# Shaping a minibinder for a PqqD family peptide chaperone

The surface this binder covers is mostly β-strand, bordered by loops and part of a helix. It belongs to the HPr-rel-A system PqqD family peptide chaperone from Actinomycetota.

Target sequence: MDERHPETPERSGEVWVRRETERVAVYVPATGQLHALNASALAIWELCDGMTTIDEMIRAVAELTDAGLEQAERDVVRTLDELAERGLVER

The 69-residue starting minibinder: VNKNSKGKSKYERFVDYFYDFMEEQGDKGIDASELEDAFFEVADKYSDELDVSDDEIEEFAERFMREFQ

Computed backbone of the complex, before any changes:
């Protein structure tokens, strides 16, 4: 099958963002927590628009890196799990 | 904002160290209600790199939180 990850994650609507050049912090009122997002996590989080499948994210990451498709899949899935655990995305 | 070496203000340099501190926390994050205490920890940890007064730490924490949107 060509679509292993058809889900379309969406950024949580209850997230505040502080951006200073290339470093990003997010504040999640529901948990009261602050988190830092690295460049990869930020890029993936910004793709979470409710219309982009995880498969599409994996392909985009694979194109941007030399790691290949399997590594991109592991990285994207892991990052989305972390974002969801922090309350930053809905899956 | 006054710039120094690297083209960053003292606040900006301090906040860079705070980002390093946040990344060390892993998935847990930093409790926002304890931000000022976390800033005091960062100031102590990086005191060899950047000398930040208690008043500056308090001002930096207030400024940092005001910058969320």
């Amino acid at each position: 099958m060509d679509e292993r990850h058809p889900e379309t994650p969406e950024r949580s609507g209850e997230v505040w963002v502080r951006r200073e050049t290339e470093r990003v912090a997010v504040y999640v009122p529901a948990t009261g927590q602050l988190h830092a997002l690295n460049a990869s996590a930020l890029a993936i989080w910004e793709l979470c628009d409710g219309m982009t499948t995880i498969d599409e994210m994996i392909r985009a990451v694979a194109e941007l890196t030399d790691a290949g498709l399997e590594q991109a899949e592991r990285d994207v899935v892991r990052t989305l799990d972390e974002l969801a655990e922090r309350g930053l995305v809905e899956r | 904002v006054n710039k120094n070496s690297k083209g960053k203000s003292k606040y900006e340099r301090f906040v860079d160290y705070f980002y390093d501190f946040m990344e060390e926390q892993g998935d847990k994050g930093i409790d926002a209600s304890e931000l000022e205490d976390a800033f005091f920890e960062v100031a102590d940890k990086y005191s060899d790199e950047l000398d930040v007064s208690d008043d500056e730490i308090e001002e930096f924490a207030e400024r940092f939180m005001r910058e969320f949107q």

All structures here are computed, so read every effect on binding as a prediction, not a measurement. Each design changes the running best, initially the starting minibinder. Residues belong to the binder unless marked as the target's.

## Tyr19Trp and Gln69Tyr

Q: Tyr19, in helix 1, lies against target Arg23, Val24 and Ala25, hydrogen-bonding to target Arg18 and the target's Ala25 backbone. Terminal Gln69 pairs backbones with target Val17. How would Tyr19Trp with Gln69Tyr alter engagement?

A: Predicted engagement weakens greatly. Trp19 hydrogen-bonds to target Glu20 instead, while Tyr69 keeps the backbone pairing. The larger indole may fit poorly, but neither change is tested alone.

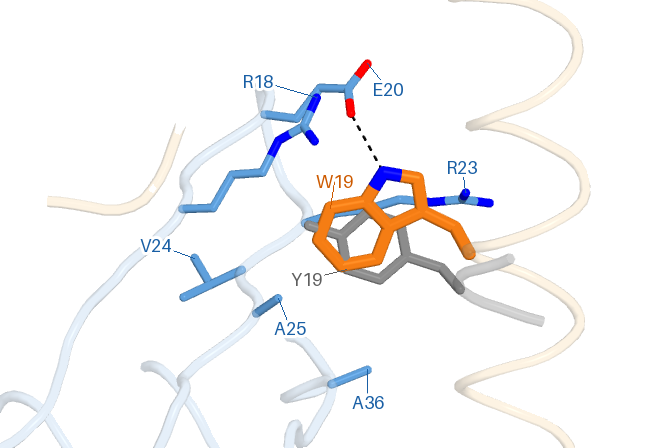
Tyr19Trp near target Arg18, Glu20 and Ala25, with the old side chain gray, the new one orange and target residues blue. The close-ups each come from a single predicted structure, whose polar contacts are dashed; the text counts only contacts that most of the models share.

## Met22Gly and Phe68Ser

Q: Met22, in helix 1, touches target Ala36. Phe68, in the tail, nestles among target Trp16, Val17, Arg18, Ala25, Val26, Tyr27 and Leu34. Will Met22Gly with Phe68Ser let the binder engage more strongly?

A: No, far less strongly in the prediction, which finds no reliable bound arrangement. Both changes strip away nonpolar surface, and glycine may also loosen the helix.

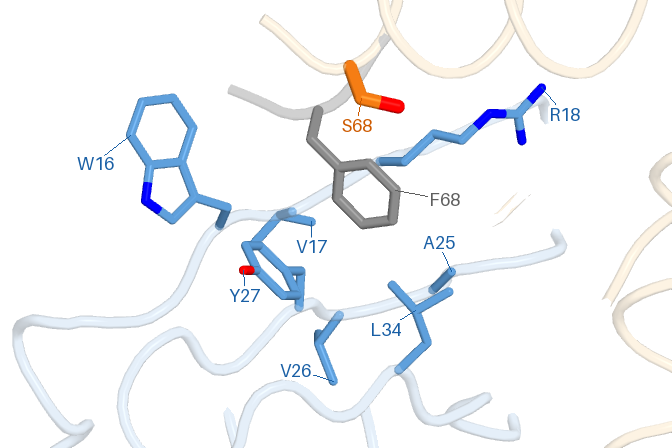
Phe68Ser overlaid on the earlier pose, near target Trp16, Tyr27 and Leu34.

## Glu23Gln and Phe68Leu

Q: Glu23, in helix 1, forms a salt bridge with target Arg23, and Phe68 spans the target's strands. Is binding diminished with Glu23Gln and Phe68Leu?

A: Yes, predicted binding is diminished. Neutral Gln23 only grazes target Arg23 and Asn38, and Leu68 no longer reaches target Ala25, Val26 or Leu34. Either loss could contribute.

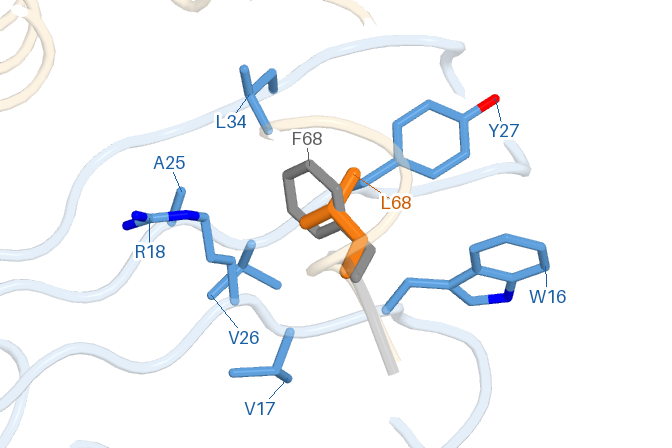
Phe68Leu among target Trp16, Ala25, Val26 and Leu34.

## Gln69Leu

Q: Gln69 ends the chain with a backbone hydrogen bond to target Val17. How would Gln69Leu affect engagement?

A: It weakens modelled engagement. Leu69 rests against target Trp16 and gives up the backbone bond, while Tyr19 loses its bond to target Arg18. The new nonpolar contact apparently cannot repay those losses.

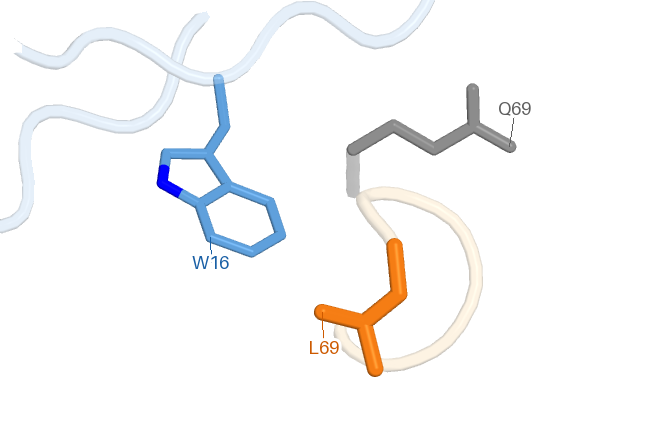
Gln69Leu beside target Trp16, with the old binder overlaid on the new pose.

## Met22Tyr and Glu67Asn

Q: Met22 touches target Ala36, and Glu67, in helix 3, makes a salt bridge with target Arg18. Will Met22Tyr with Glu67Asn make the binder engage more strongly?

A: No, it is predicted to engage much less strongly. Tyr22 reaches target His35 and bonds to the target's Ala36 backbone, while Asn67 trades the salt bridge for a hydrogen bond to target Glu20. Lost charge pairing or added bulk may outweigh these gains.

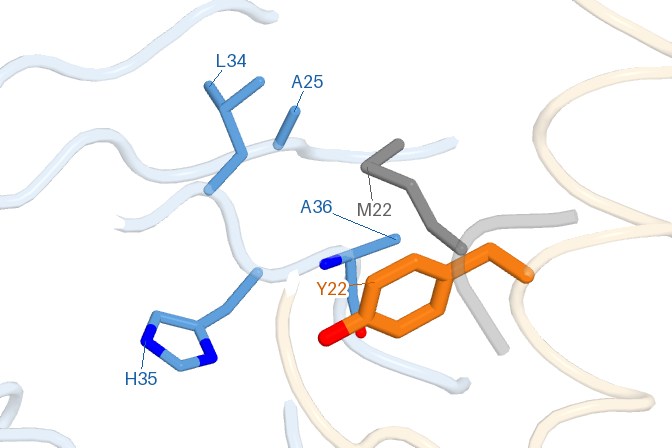
Met22Tyr near target Leu34, His35 and Ala36.

## Asp27His

Q: Loop residue Asp27 forms a salt bridge with target Arg86 but sits near the target's negative Glu82 and Glu85. Is binding diminished in the Asp27His variant?

A: No, computed binding is about the same, and the change is not kept. His27 hydrogen-bonds to target Arg86 through its backbone. Removing attraction and repulsion together may roughly cancel out.

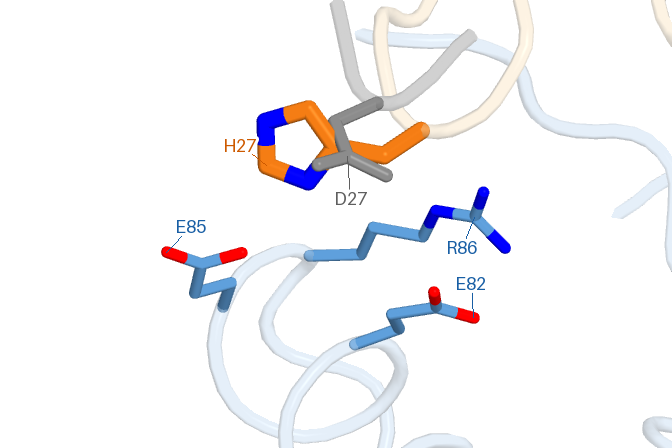
Asp27His with target Glu82, Glu85 and Arg86.

## Asp31Gln

Q: Asp31, in the same loop, only brushes target Gly32 and Gln33. How would Asp31Gln alter engagement?

A: It leaves predicted engagement essentially unchanged, so Asp31 stays. Gln31 skims the same residues and target Thr31, probably too lightly to matter.

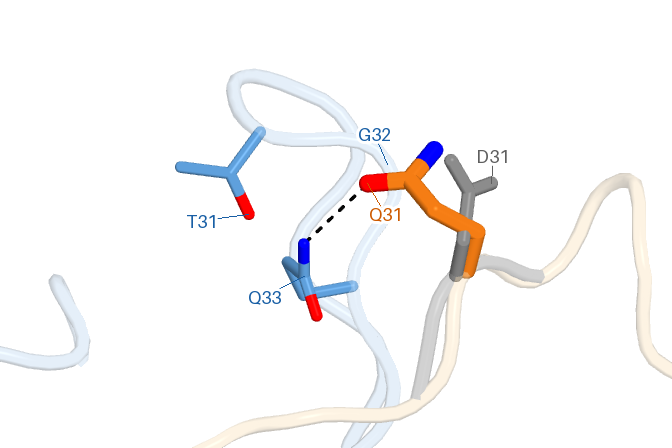
Asp31Gln beside target Thr31, Gly32 and Gln33.

## Phe64Val

Q: Phe64, in helix 3, leans on target Arg18. Will Phe64Val let the binder engage more strongly?

A: No, less strongly, as modelled. Valine hardly reaches that arginine, Met65 leaves target Leu34, and Gln69 loses its backbone bond to target Val17. The large ring may help position the binder's whole C-terminal end.

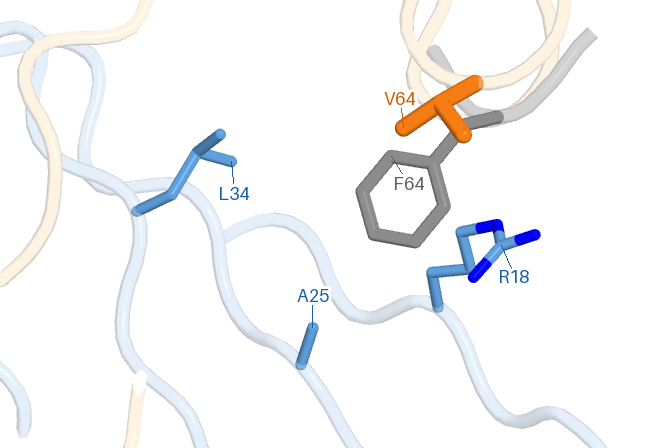
Phe64Val near target Arg18, Ala25 and Leu34.

## Glu12Ile and Asp16Gln

Q: In helix 1, Glu12 lies near the similarly charged target Glu20, and Asp16 grazes target Arg23. Is binding diminished with Glu12Ile and Asp16Gln?

A: Yes, predicted binding is sharply diminished, and the binder's placement becomes uncertain. The sparse original contacts do not explain why.

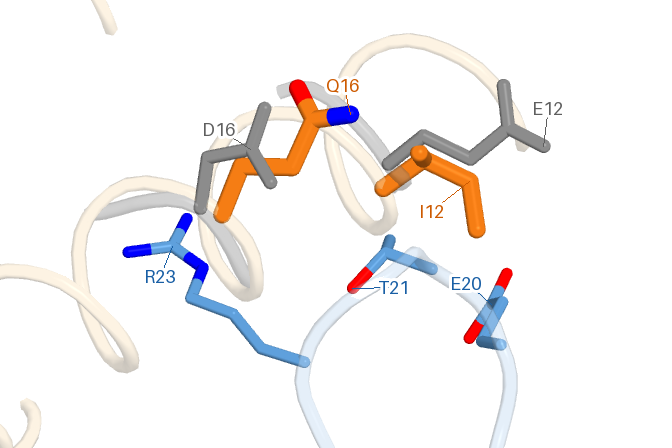
Glu12Ile and Asp16Gln with target Glu20, Thr21 and Arg23.

## Gly29Ala

Q: Loop residue Gly29 makes only faint contact with target Gln33, Leu34 and His35. How would Gly29Ala affect engagement?

A: It strengthens predicted engagement, and this design becomes the running best. Ala29 settles against target Gln33. Val15 and Tyr19 now meet target Glu20, and Asp27 bonds to target Asn38, though Tyr19 loses its bond to target Arg18. The methyl group plausibly adds packing while restraining a flexible loop.

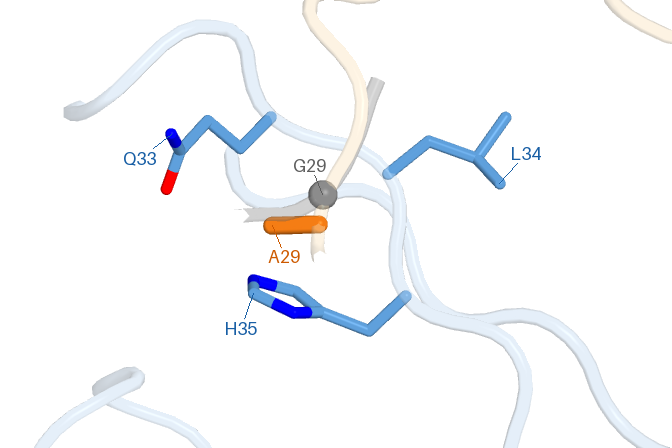
Gly29Ala beside target Gln33, Leu34 and His35.

## Asp27Ser and Phe68Leu

Q: Asp27 now hydrogen-bonds to target Asn38 and, through its backbone, to target Arg86. Phe68 still spans the strands. Will Asp27Ser with Phe68Leu give stronger engagement?

A: No, expected engagement is weaker. Ser27 has no lasting contact, and Leu68 misses target Ala25 and Val26. New bonds from Lys28 to target Ala36 and Glu82 seem not to compensate.

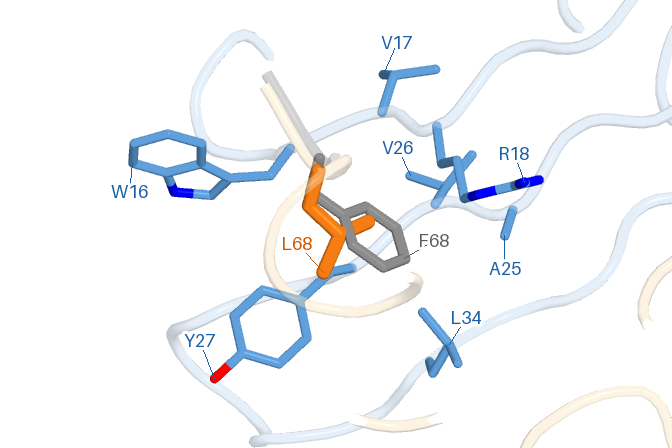
Phe68Leu near target Arg18, Ala25 and Val26.

## Tyr19Val and Phe68Tyr

Q: Tyr19 now covers target Glu20, Arg23, Val24, Ala25 and Ala36, next to the strand patch under Phe68. Is binding diminished with Tyr19Val and Phe68Tyr?

A: Yes, computed binding falls steeply, with no dependable placement on the target. Valine may be too short to replace Tyr19, or the hydroxyl of Tyr68 may be costly to bury.

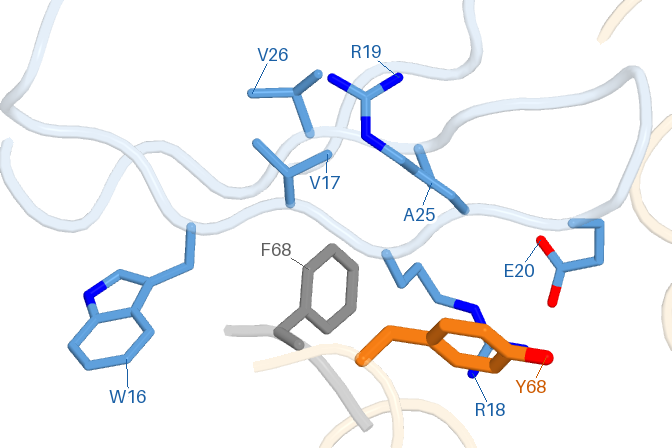
Phe68Tyr overlaid on the earlier pose, near target Trp16, Arg18 and Ala25.

## Phe68Leu

Q: Phe68 reaches from target Trp16 across to target Ala25, Val26 and Leu34. How would Phe68Leu alone alter engagement?

A: It weakens predicted engagement. Leu68 keeps most neighbours but loses target Ala25 and Val26, and helix 1 loses its packing against target Glu20. Being hydrophobic seems insufficient here: a broad, flat ring likely fills this site better.

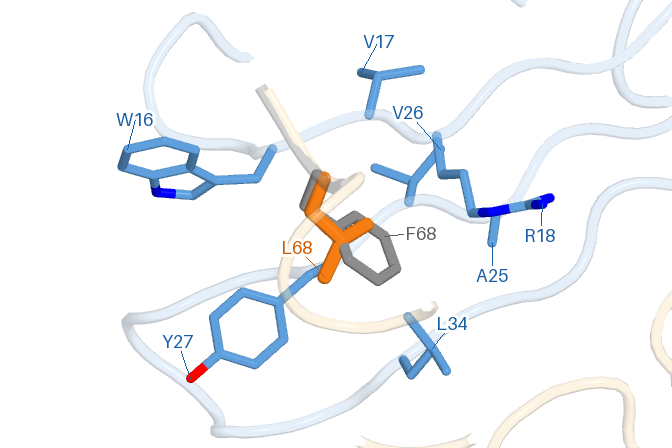
Phe68Leu among target Trp16, Ala25, Val26 and Tyr27.

## Ala32Arg and Lys45Tyr

Q: Loop residue Ala32 touches target Tyr27 and pairs backbones with target Gly32. Lys45, in helix 2, has no persistent target contact. Will Ala32Arg with Lys45Tyr let the binder engage more strongly?

A: Yes, more strongly in the prediction, and both changes join the running best. Arg32 keeps alanine's contacts, Tyr45 stays off the interface, and Met65 now meets target Tyr27. Arginine may lie well against that aromatic ring, or Tyr45 may act through the fold; their shares cannot be separated.

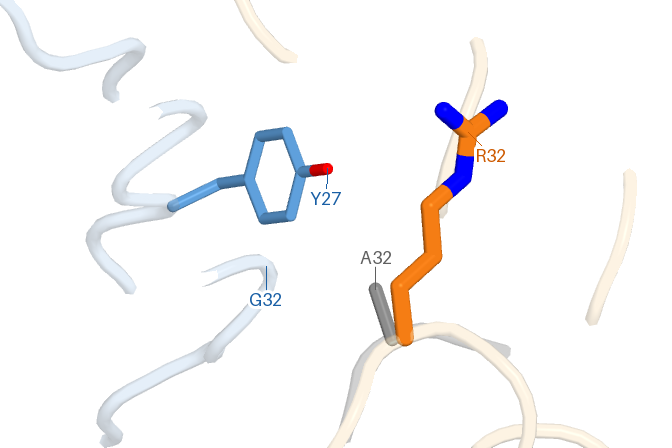
Ala32Arg with target Tyr27 and Gly32.

## Asp27Asn

Q: Asp27 still links the loop to target Asn38 and Arg86. Is binding diminished in the Asp27Asn variant?

A: No, modelled binding is essentially undiminished, and the running best stands. Asn27 loses the bond to target Asn38 but touches target Ala36 and keeps its backbone bond to target Arg86, suggesting that charge is dispensable here. Glu23 also loses its salt bridge, without evident net cost.

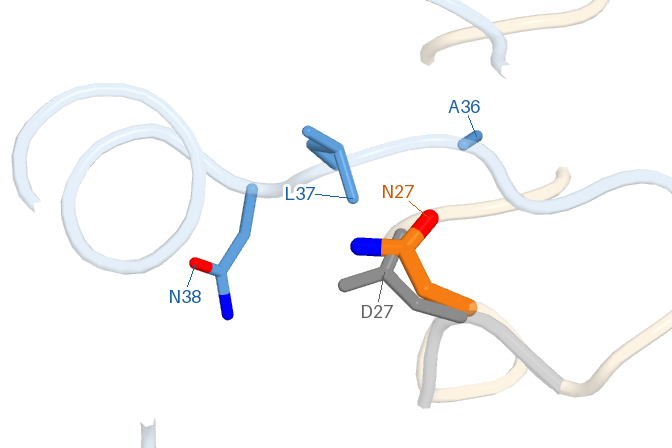
Asp27Asn near target Ala36, Leu37 and Asn38.

## Glu23Leu

Q: In the running best, Glu23 of helix 1 pairs with the positive target Arg23. How would Glu23Leu affect engagement?

A: It greatly weakens predicted engagement. Leu23 lies against target Ala36 and Asn38 instead, and Tyr19 loses its backbone bond to target Arg23. A nonpolar side chain may suit this polar edge poorly. The broken bonds are unlikely to be the whole reason, since Asp27Asn loses them too.

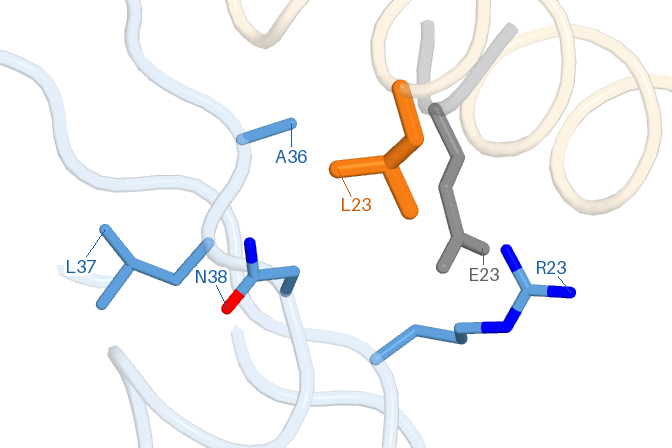
Glu23Leu with target Arg23, Ala36 and Asn38.

## Phe18Ile and Ile30Val

Q: Phe18, in helix 1, grazes target Leu34, whose backbone pairs with that of loop residue Ile30. Will Phe18Ile with Ile30Val give stronger engagement?

A: No, computed engagement is far weaker. Ile18 holds no contact, Val30 loses the backbone pairing, and Asp27 lets go of target Asn38. The smaller side chains may undermine the internal packing that positions the loop.

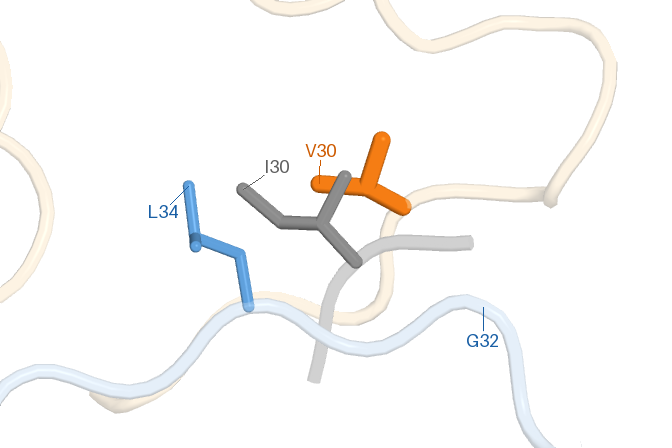
Ile30Val near target Gly32 and Leu34, with the old binder overlaid on the new pose.

## Asp27Ser

Q: Asp27 hydrogen-bonds from the loop to target Asn38 and Arg86. Is binding diminished with Asp27Ser alone?

A: Yes, predicted binding is diminished. Ser27 loses both bonds and Glu23 its salt bridge, although Lys28 gains contact with target Ala36 and Arg86. Histidine and asparagine at position 27 both make the backbone bond to target Arg86, so its absence may be what sets serine apart.

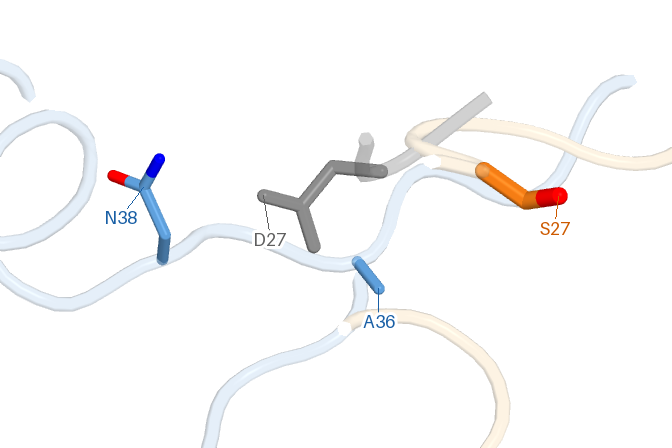
Asp27Ser beside target Ala36 and Asn38.

## What this target wants from a binder

The best design overall carries Gly29Ala, Ala32Arg and Lys45Tyr. It is predicted to bind far better than the start, with a confidently modelled interface.

Final sequence: VNKNSKGKSKYERFVDYFYDFMEEQGDKAIDRSELEDAFFEVADYYSDELDVSDDEIEEFAERFMREFQ

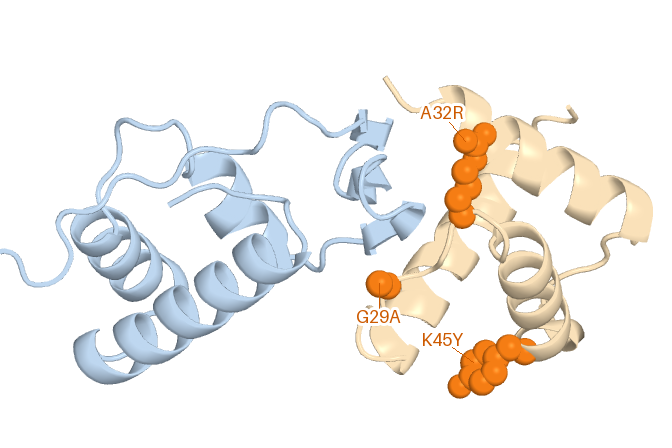
The final complex, with the target pale blue, the binder pale orange and side chains that differ from the start as orange spheres.

The predictions favor aromatic side chains over the target's strands: Phe68 across the patch around target Trp16, Ala25 and Tyr27, and Phe64 against target Arg18 and Leu34. Tyr19 also makes broad contact, though it is only ever changed alongside another residue.

They also favor backbone pairing, from Ile30, Arg32 and Gln69 to target Leu34, Gly32 and Val17 respectively. Alanine is preferred to glycine at position 29, and Arg32 with Tyr45 helps as a pair. Around the edge, acidic Asp20 and Glu23 meet target Arg23, and Glu67 meets target Arg18. Position 27 accepts aspartate, asparagine or histidine.

The predictions argue against shrinking Phe64 or Phe68, placing leucine at position 23 or 69, and placing serine at position 27. Even lightly touching residues such as Glu12 and Asp16 deserve caution, and a new contact is worth little if it disturbs those already holding the binder in place.